Researcher: A leucine at the very end of the target's chain lies in the site for this antibody Fv. The target is a type II toxin-antitoxin system HicA family toxin from Bradyrhizobium.

Target sequence: MSQIDKLKDSFGDCRGTYRYRDFERLITAMGFAQLRAGKTGGSRRKFMHGMTKSMIFLDEPHDGEMRPAMVRRLQEQLENLGLL

Starting design: VH: QVQLVQSGAEVKKPGASVKVSCKASGYISKSYNTHWVRQAPGQGLEWMGTINPRRGKANYAQKFQGRVSMTRDTSTSTVYMELSSLRYEDTAVYYCARQGSASSQKKGNFFAIALAYWGQGTLVTVSS VL: QSVLTQPASVSGSPGQSITISCTGTSSDVGRISYISWYQQHPGKAPKLMIYEVSKRPSGVSSRFSGSKSGNTASLTISGLQAEDEADYYCFSMPNPKNAVFGGGTKLTVL

Backbone model:
Amino acid sequence: MSQIDKLKDSFGDCRGTYRYRDFERLITAMGFAQLRAGKTGGSRRKFMHGMTKSMIFLDEPHDGEMRPAMVRRLQEQLENLGLL
Amino acid sequence: QVQLVQSGAEVKKPGASVKVSCKASGYISKSYNTHWVRQAPGQGLEWMGTINPRRGKANYAQKFQGRVSMTRDTSTSTVYMELSSLRYEDTAVYYCARQGSASSQKKGNFFAIALAYWGQGTLVTVSS
Amino acid sequence: QSVLTQPASVSGSPGQSITISCTGTSSDVGRISYISWYQQHPGKAPKLMIYEVSKRPSGVSSRFSGSKSGNTASLTISGLQAEDEADYYCFSMPNPKNAVFGGGTKLTVL
């Protein structure tokens, strides 16, 4: 079982909070790269898939933990893209 | 190594239904959809639909909307495809195929939106 | 409706290189980025040869390569061998609702 498969299962099965760094590792392994928006220093993060140009947007959590509503939203987004 | 083993050949009459199973052996991940693909004699591959094993959500090709149902049983690592109101032109080999990582343990930007694992096929013959 | 067009057949002699094309409509450039290629010998299930346009799974010979240009993906087989004689299909799934196989190409090795 590859590392990406383990990350996909971990995030896909998550029902609660999830570590932002693990989510970032997952979508990077899926082919997303963070855009260097180089802007205000706010918590907003943008990721673009290098092949398909699909975009993911989210606010980086202050304590490093993504809340359940955000987790569910991103799970659905990735499922709709066929990535989860 | 993942293997997909399908149920055996079936002979059905027009108007009947058929339910084909596809059981995964080896390691199992809920991270990859299972697809159903059929091939009529002498013809090409035809995509029928896919099912997400984690959520049980299916998506069907428009041609089969209303006649196909895809389900899964996570406890047995089995997915099912049921095709109803069978016609003579539904005679085909029915394959299950699973998405998966096409490379071993590598990280990076590769991603398998590809049908990496295939079942052996199930011949369904529709005959009166 | 999405369509992936392949030539019905191609042929080549042992040792030659051949290319099989898979063409979408002019609006399908993004769909071409999801192309995978499958080899099917008679009576056998298809086998994945190329994914994500140009990537080769482990265990697949480096004689098989993939590329794209515009709305056309290509599978190239170099150093053609008798066992390469098979049907070849391109497949695209940009999302779970929009998957399609090309019509298939019969490769004959002379």

Modeller: Every structure and outcome here is computed, and none is measured. H: and L: mark the binder's heavy and light chains, target residues have no prefix, and numbering is sequential along each chain.

Researcher: Estimate whether H:p.Arg54Ser improves, impairs, or maintains binding.

Modeller: It likely impairs predicted binding. In CDR-H2, H:Arg54 forms salt bridges with Asp9 and Asp13 and lies against Gly12, hydrogen bonding to its backbone. Serine manages only a hydrogen bond to Asp13, and new packing elsewhere apparently cannot compensate.

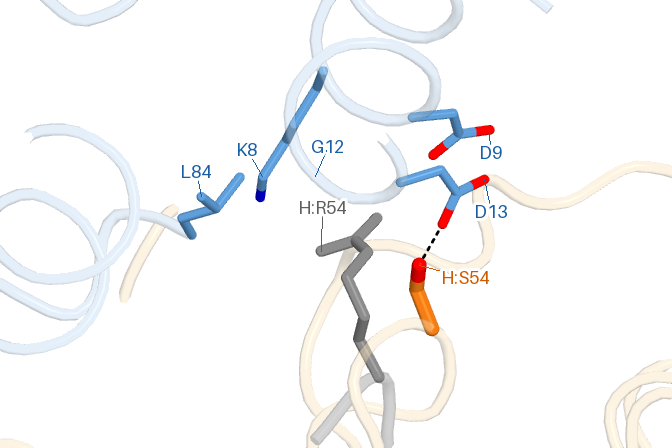
H:p.Arg54Ser near Asp9, Gly12 and Asp13, with the old side chain gray, the new one orange and target residues blue. These views use one predicted model apiece and draw its polar contacts as dashes; some don't hold up in repeat predictions, and the text doesn't count them.

Researcher: Does H:p.Arg54Asn improve predicted binding, or is it a liability?

Modeller: It's a predicted liability, so the starting design remains the current lead. Asparagine cannot be placed reliably, but being short and neutral, it presumably cannot replace arginine's salt bridges.

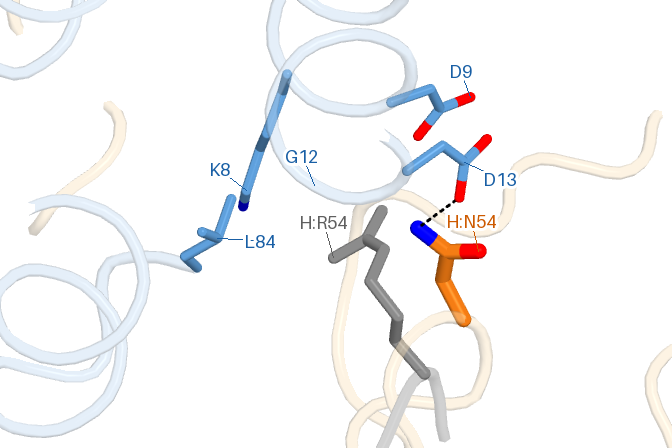
H:p.Arg54Asn, shown with Asp9, Gly12 and Asp13.

Researcher: Is modelled binding lower or higher after H:p.Ile113Leu + L:p.Gly30Arg?

Modeller: Higher in the prediction, and this becomes the current lead. In CDR-H3, H:Ile113 has no lasting contact, whereas leucine, branching farther from the backbone, rests against Gly82 and Leu83. The CDR-L1 position makes no stable contact before or after. Leucine seems the likelier contributor, though neither mutation is tested alone.

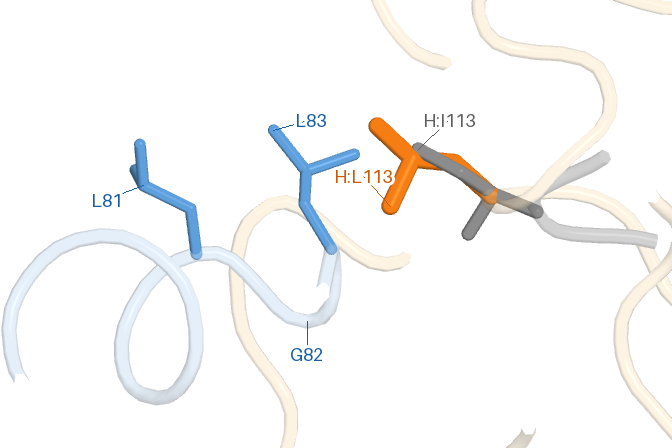
H:p.Ile113Leu beside Leu81, Gly82 and Leu83.

Researcher: Estimate whether H:p.Arg54Lys improves, impairs, or maintains binding.

Modeller: It is expected to impair binding severely. Lysine keeps the charge, but its placement is uncertain. Charge alone therefore seems insufficient: spanning Asp9 and Asp13 may require arginine's broad guanidinium group.

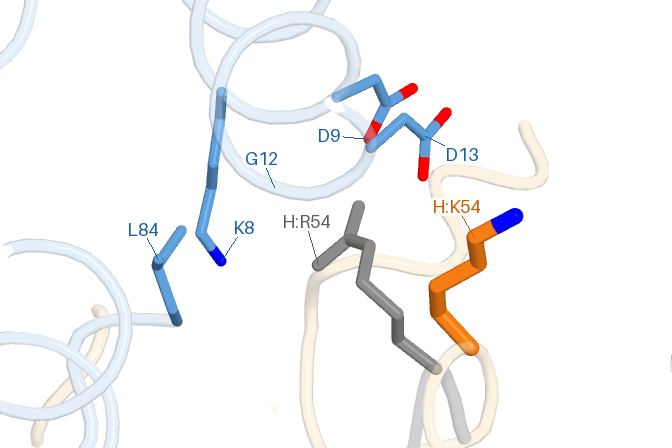
H:p.Arg54Lys, shown with Asp9, Gly12 and Asp13.

Researcher: Does H:p.Tyr32Arg + H:p.Arg55Lys help, or is it a liability?

Modeller: It's a liability for modelled binding. In CDR-H1, H:Tyr32 hydrogen bonds to Asp5 and leans on Asp5 and Lys8; arginine trades that for a salt bridge to Asp5. In CDR-H2, H:Lys55 keeps the Glu79 salt bridge and avoids arginine's closeness to the positive Arg15 and Arg72. However, H:Ser31 loses its backbone hydrogen bond to Lys8. Either mutation could be responsible.

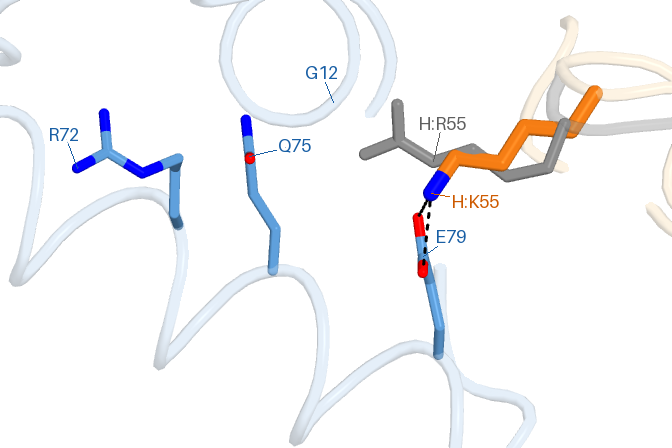
H:p.Arg55Lys near Arg72, Gln75 and Glu79.

Researcher: Is predicted binding lower or higher after H:p.Ile28Gln + H:p.Ala102Pro?

Modeller: Higher, as computed, and both join the current lead. H:Ala102 in CDR-H3 only grazes Ala29, while proline nestles against Ile4, Lys8 and Met30. Its neighbour H:Ser103 gains hydrogen bonds to Ser2 and Asp5, although H:Tyr27 and H:Ser29 lose theirs to Asp9 and H:Tyr27 leaves Met1. Neither H:Ile28 nor H:Gln28 holds a contact. Proline's ring may add nonpolar surface and steady the loop, but its effect is not isolated.

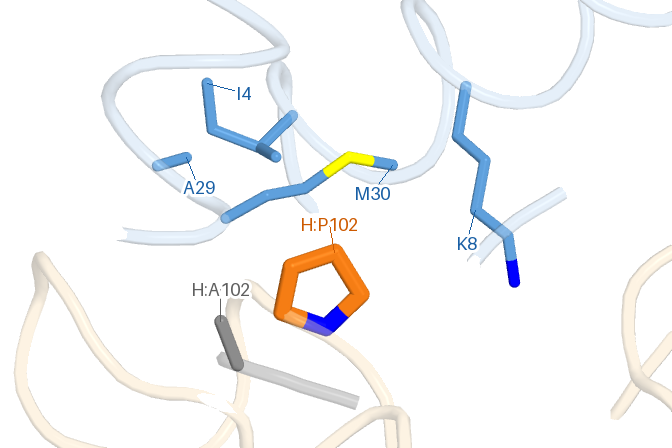
H:p.Ala102Pro among Ile4, Lys8, Ala29 and Met30.

Researcher: Estimate whether L:p.Pro96Val improves, impairs, or maintains binding.

Modeller: It likely improves predicted binding and is carried forward. In CDR-L3, proline sits against Gly82. Valine instead meets Asn80 and makes a backbone-to-backbone hydrogen bond with it, while L:Asn95 also settles against Asn80. Removing proline's ring frees a backbone NH and relaxes the loop, which may permit this pairing.

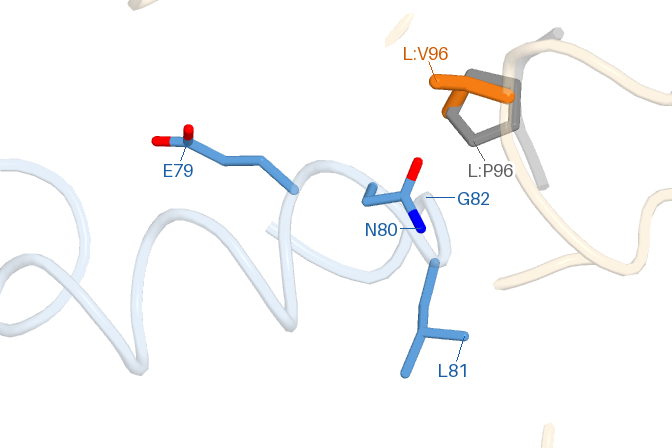
L:p.Pro96Val beside Glu79, Asn80, Leu81 and Gly82.

Researcher: Does H:p.Asn109Ala improve modelled binding, or is it a liability?

Modeller: Neither; it's predicted to be neutral and is not kept. This CDR-H3 asparagine only skims Ala29, Met30, Gly31 and His49, and alanine still brushes Ala29 and Met30. H:Phe110 loses contact with Phe32 at no evident cost.

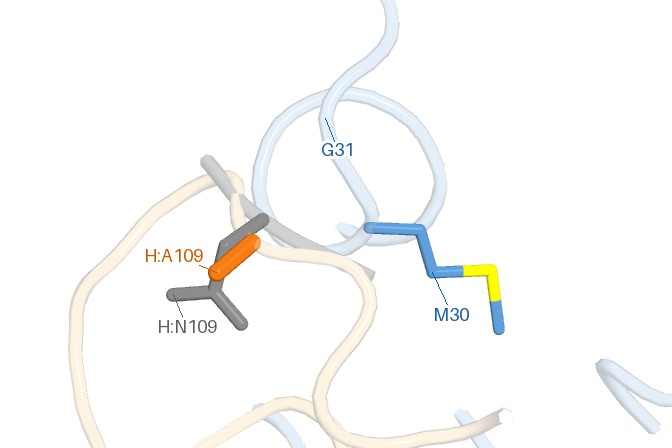
H:p.Asn109Ala near Met30 and Gly31.

Researcher: Is expected binding lower or higher after L:p.Ser33Ala?

Modeller: Essentially the same in the prediction, so the current lead stands. Alanine in CDR-L1 retains serine's packing against Met51 and Thr52 but drops its hydrogen bond to the Met51 backbone. That bond may be worth little, or be offset by a new one from H:Arg55 to the Gly12 backbone.

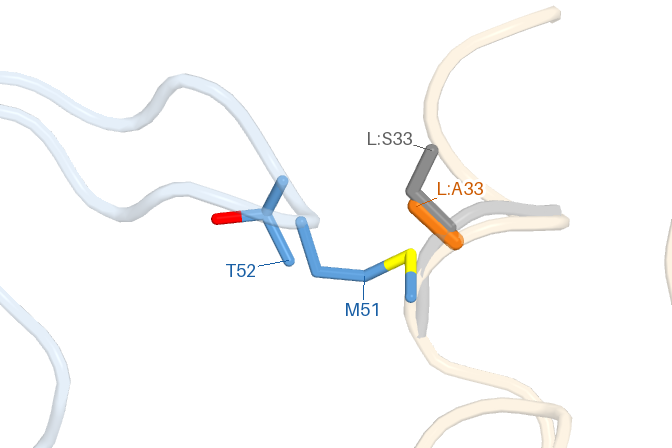
L:p.Ser33Ala beside Met51 and Thr52.

Researcher: Estimate the effect of H:p.Ser31Lys + H:p.Pro102Glu.

Modeller: It likely impairs modelled binding. In CDR-H1, H:Ser31 hydrogen bonds to Asp9 and, through backbone, to Lys8; lysine substitutes packing and a salt bridge with Asp9. H:Glu102 still meets Ile4 but loses Lys8. A carboxylate may suit that partly nonpolar patch poorly, though the mutations' effects cannot be separated.

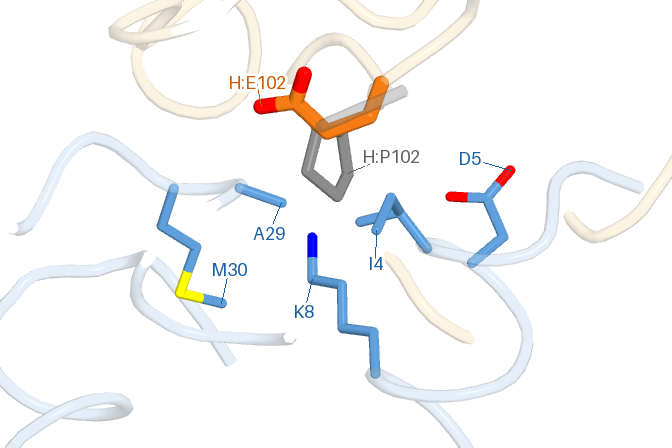
H:p.Pro102Glu among Ile4, Asp5, Lys8 and Met30.

Researcher: Is H:p.Ser103His an improvement or a liability?

Modeller: Neither; predicted binding is about level, and serine stays. Histidine rests against Ser2 instead of hydrogen bonding to Ser2 and Asp5, and H:Phe110 leaves Phe32. H:Tyr32 gains a hydrogen bond to Asp5, perhaps compensating.

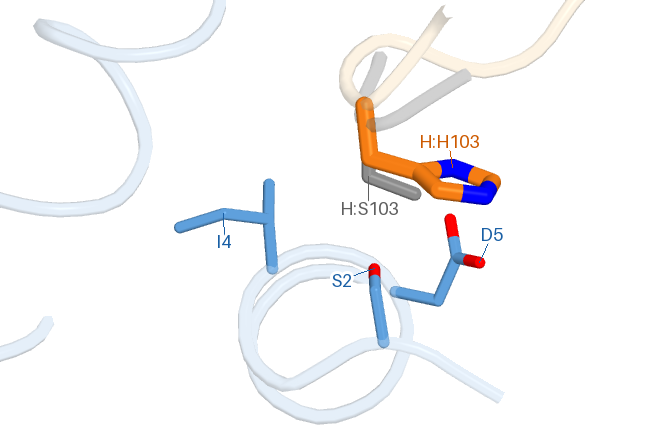
H:p.Ser103His near Ser2, Ile4 and Asp5.

Researcher: Is computed binding lower or higher after H:p.Ser31Ala + H:p.Ser101Glu?

Modeller: It is predicted to be lower. Alanine retains the backbone hydrogen bond to Lys8 but loses the bond to Asp9. In CDR-H3, H:Ser101 hydrogen bonds to Asp5, whereas glutamate finds no stable partner, plausibly because Asp5 repels it. H:Pro102 also parts from Lys8, and L:Val53 from Met51. Either mutation could contribute.

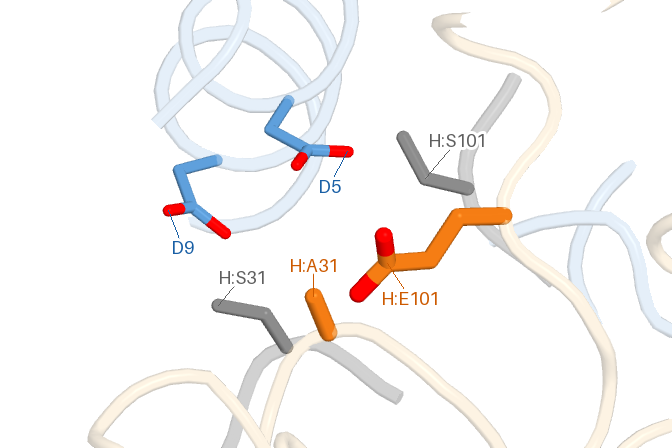
H:p.Ser31Ala + H:p.Ser101Glu, shown with Asp5 and Asp9.

Researcher: Estimate whether H:p.Gln99Tyr improves, impairs, or maintains binding.

Modeller: It is expected to impair binding. Glutamine in CDR-H3 hydrogen bonds to the Gly82 backbone, while tyrosine hardly meets that residue. H:Pro102 loses Ile4 and Lys8, and H:Phe110 loses Phe32, suggesting that the bulky ring displaces the loop. New hydrogen bonds from H:Tyr27 and H:Tyr32 to Asp5 do not appear to cover the loss.

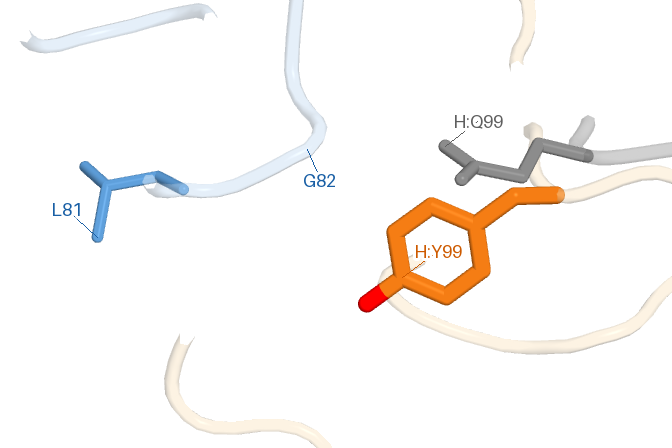
H:p.Gln99Tyr beside Leu81 and Gly82.

Researcher: Does H:p.Asn33Thr + H:p.Ser103Gly help, or is it a liability?

Modeller: Neither; it's modelled as neutral, leaving the current lead unchanged. H:Asn33 in CDR-H1 only brushes Gly82 and Leu84, and threonine only Leu84. Glycine gives up serine's hydrogen bonds but reaches Asp5 through a backbone bond, while H:Asn109 pairs its backbone with that of Ala29. Backbone bonding may stand in for the missing hydroxyl.

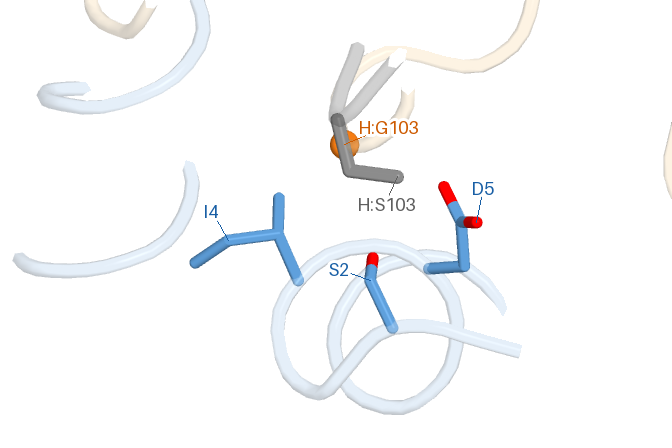
H:p.Ser103Gly near Ser2, Ile4 and Asp5.

Researcher: Is predicted binding lower or higher after H:p.Asn109Ser?

Modeller: Neither; it is computed to be much the same, and asparagine stays. Serine lightly touches the same residues, consistent with a peripheral position. H:Arg55 gains a hydrogen bond to the Gly12 backbone without clear benefit.

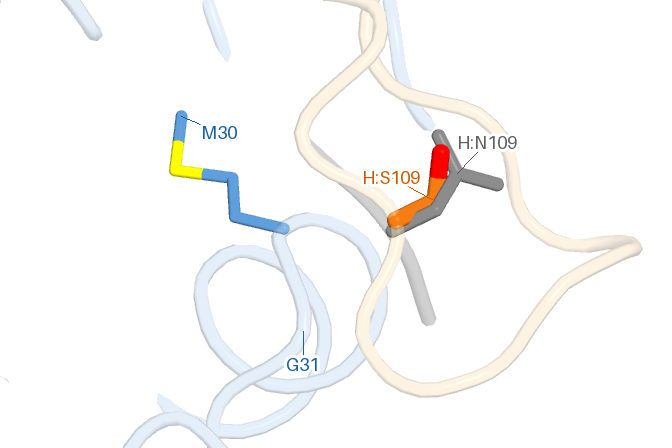
H:p.Asn109Ser near Met30 and Gly31.

Researcher: Estimate the effect of H:p.Tyr32Gly + H:p.Arg55Lys.

Modeller: It likely impairs predicted binding. H:Tyr32 only grazes Asp5 and Lys8 in the current lead, and glycine holds no contact. Lysine again preserves the Glu79 salt bridge. Yet H:Ser31 loses its backbone bond to Lys8, and H:Pro102 leaves Ile4 and Lys8. Tyrosine may brace these loops, but both designs replacing it also carry H:Lys55, so the cause remains open.

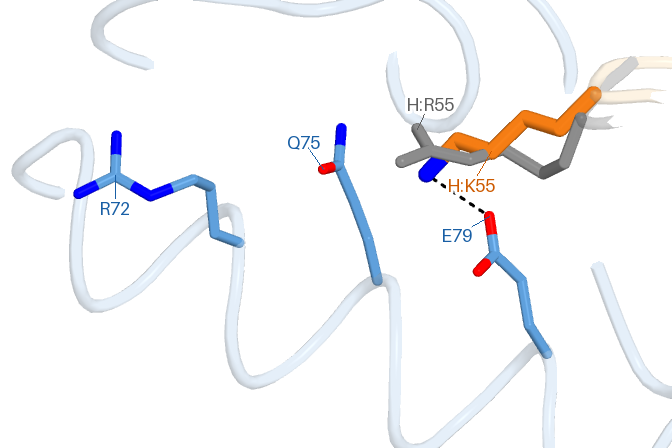
H:p.Arg55Lys, shown with Arg72, Gln75 and Glu79.

Researcher: Which design comes out best overall?

Modeller: The one carrying H:p.Ile28Gln + H:p.Ala102Pro + H:p.Ile113Leu + L:p.Gly30Arg + L:p.Pro96Val. It is predicted to bind far better than the start, and its interface is modelled with confidence.

Its sequence: VH: QVQLVQSGAEVKKPGASVKVSCKASGYQSKSYNTHWVRQAPGQGLEWMGTINPRRGKANYAQKFQGRVSMTRDTSTSTVYMELSSLRYEDTAVYYCARQGSPSSQKKGNFFALALAYWGQGTLVTVSS VL: QSVLTQPASVSGSPGQSITISCTGTSSDVRRISYISWYQQHPGKAPKLMIYEVSKRPSGVSSRFSGSKSGNTASLTISGLQAEDEADYYCFSMPNVKNAVFGGGTKLTVL

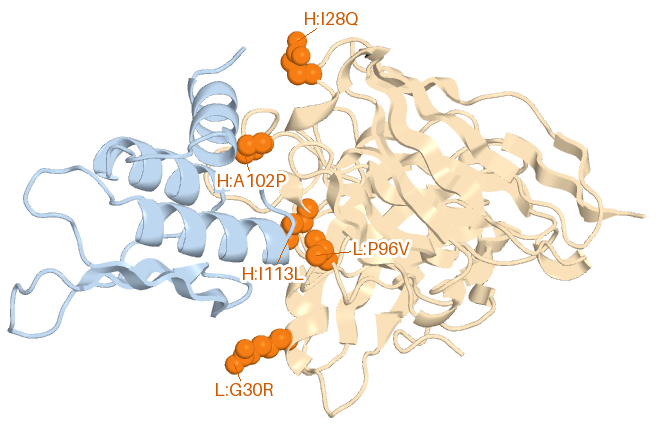
The whole final complex, with the target pale blue, the binder pale orange and side chains that differ from the start as orange spheres.

Researcher: What does this target want from a binder?

Modeller: The predictions favor positive charges and hydrogen bond donors along the acidic stretch of Asp5, Asp9 and Asp13. The clearest preference is H:Arg54, which serine, asparagine and lysine all fail to replace. H:Lys30, H:Ser31 and H:Ser101 meet the same stretch, while H:Arg55 pairs with Glu79.

Near the target's C-terminus, they favor partners for exposed backbone: H:Gln99 at Gly82, H:Asn52 at Leu84, and L:Val96, rather than proline, at Asn80. Nonpolar packing comes from H:Leu113 and H:Phe110 around Leu83, and H:Pro102 against Ile4 and Lys8. H:Ser103, H:Asn109, H:Asn33 and L:Ser33 tolerate the replacements tried.

The predictions argue against a bulky ring in place of H:Gln99. Less certainly, because the evidence comes from paired mutations, they also discourage glutamate in place of H:Ser101 or H:Pro102, and replacing H:Ser31, H:Tyr32 or H:Arg55.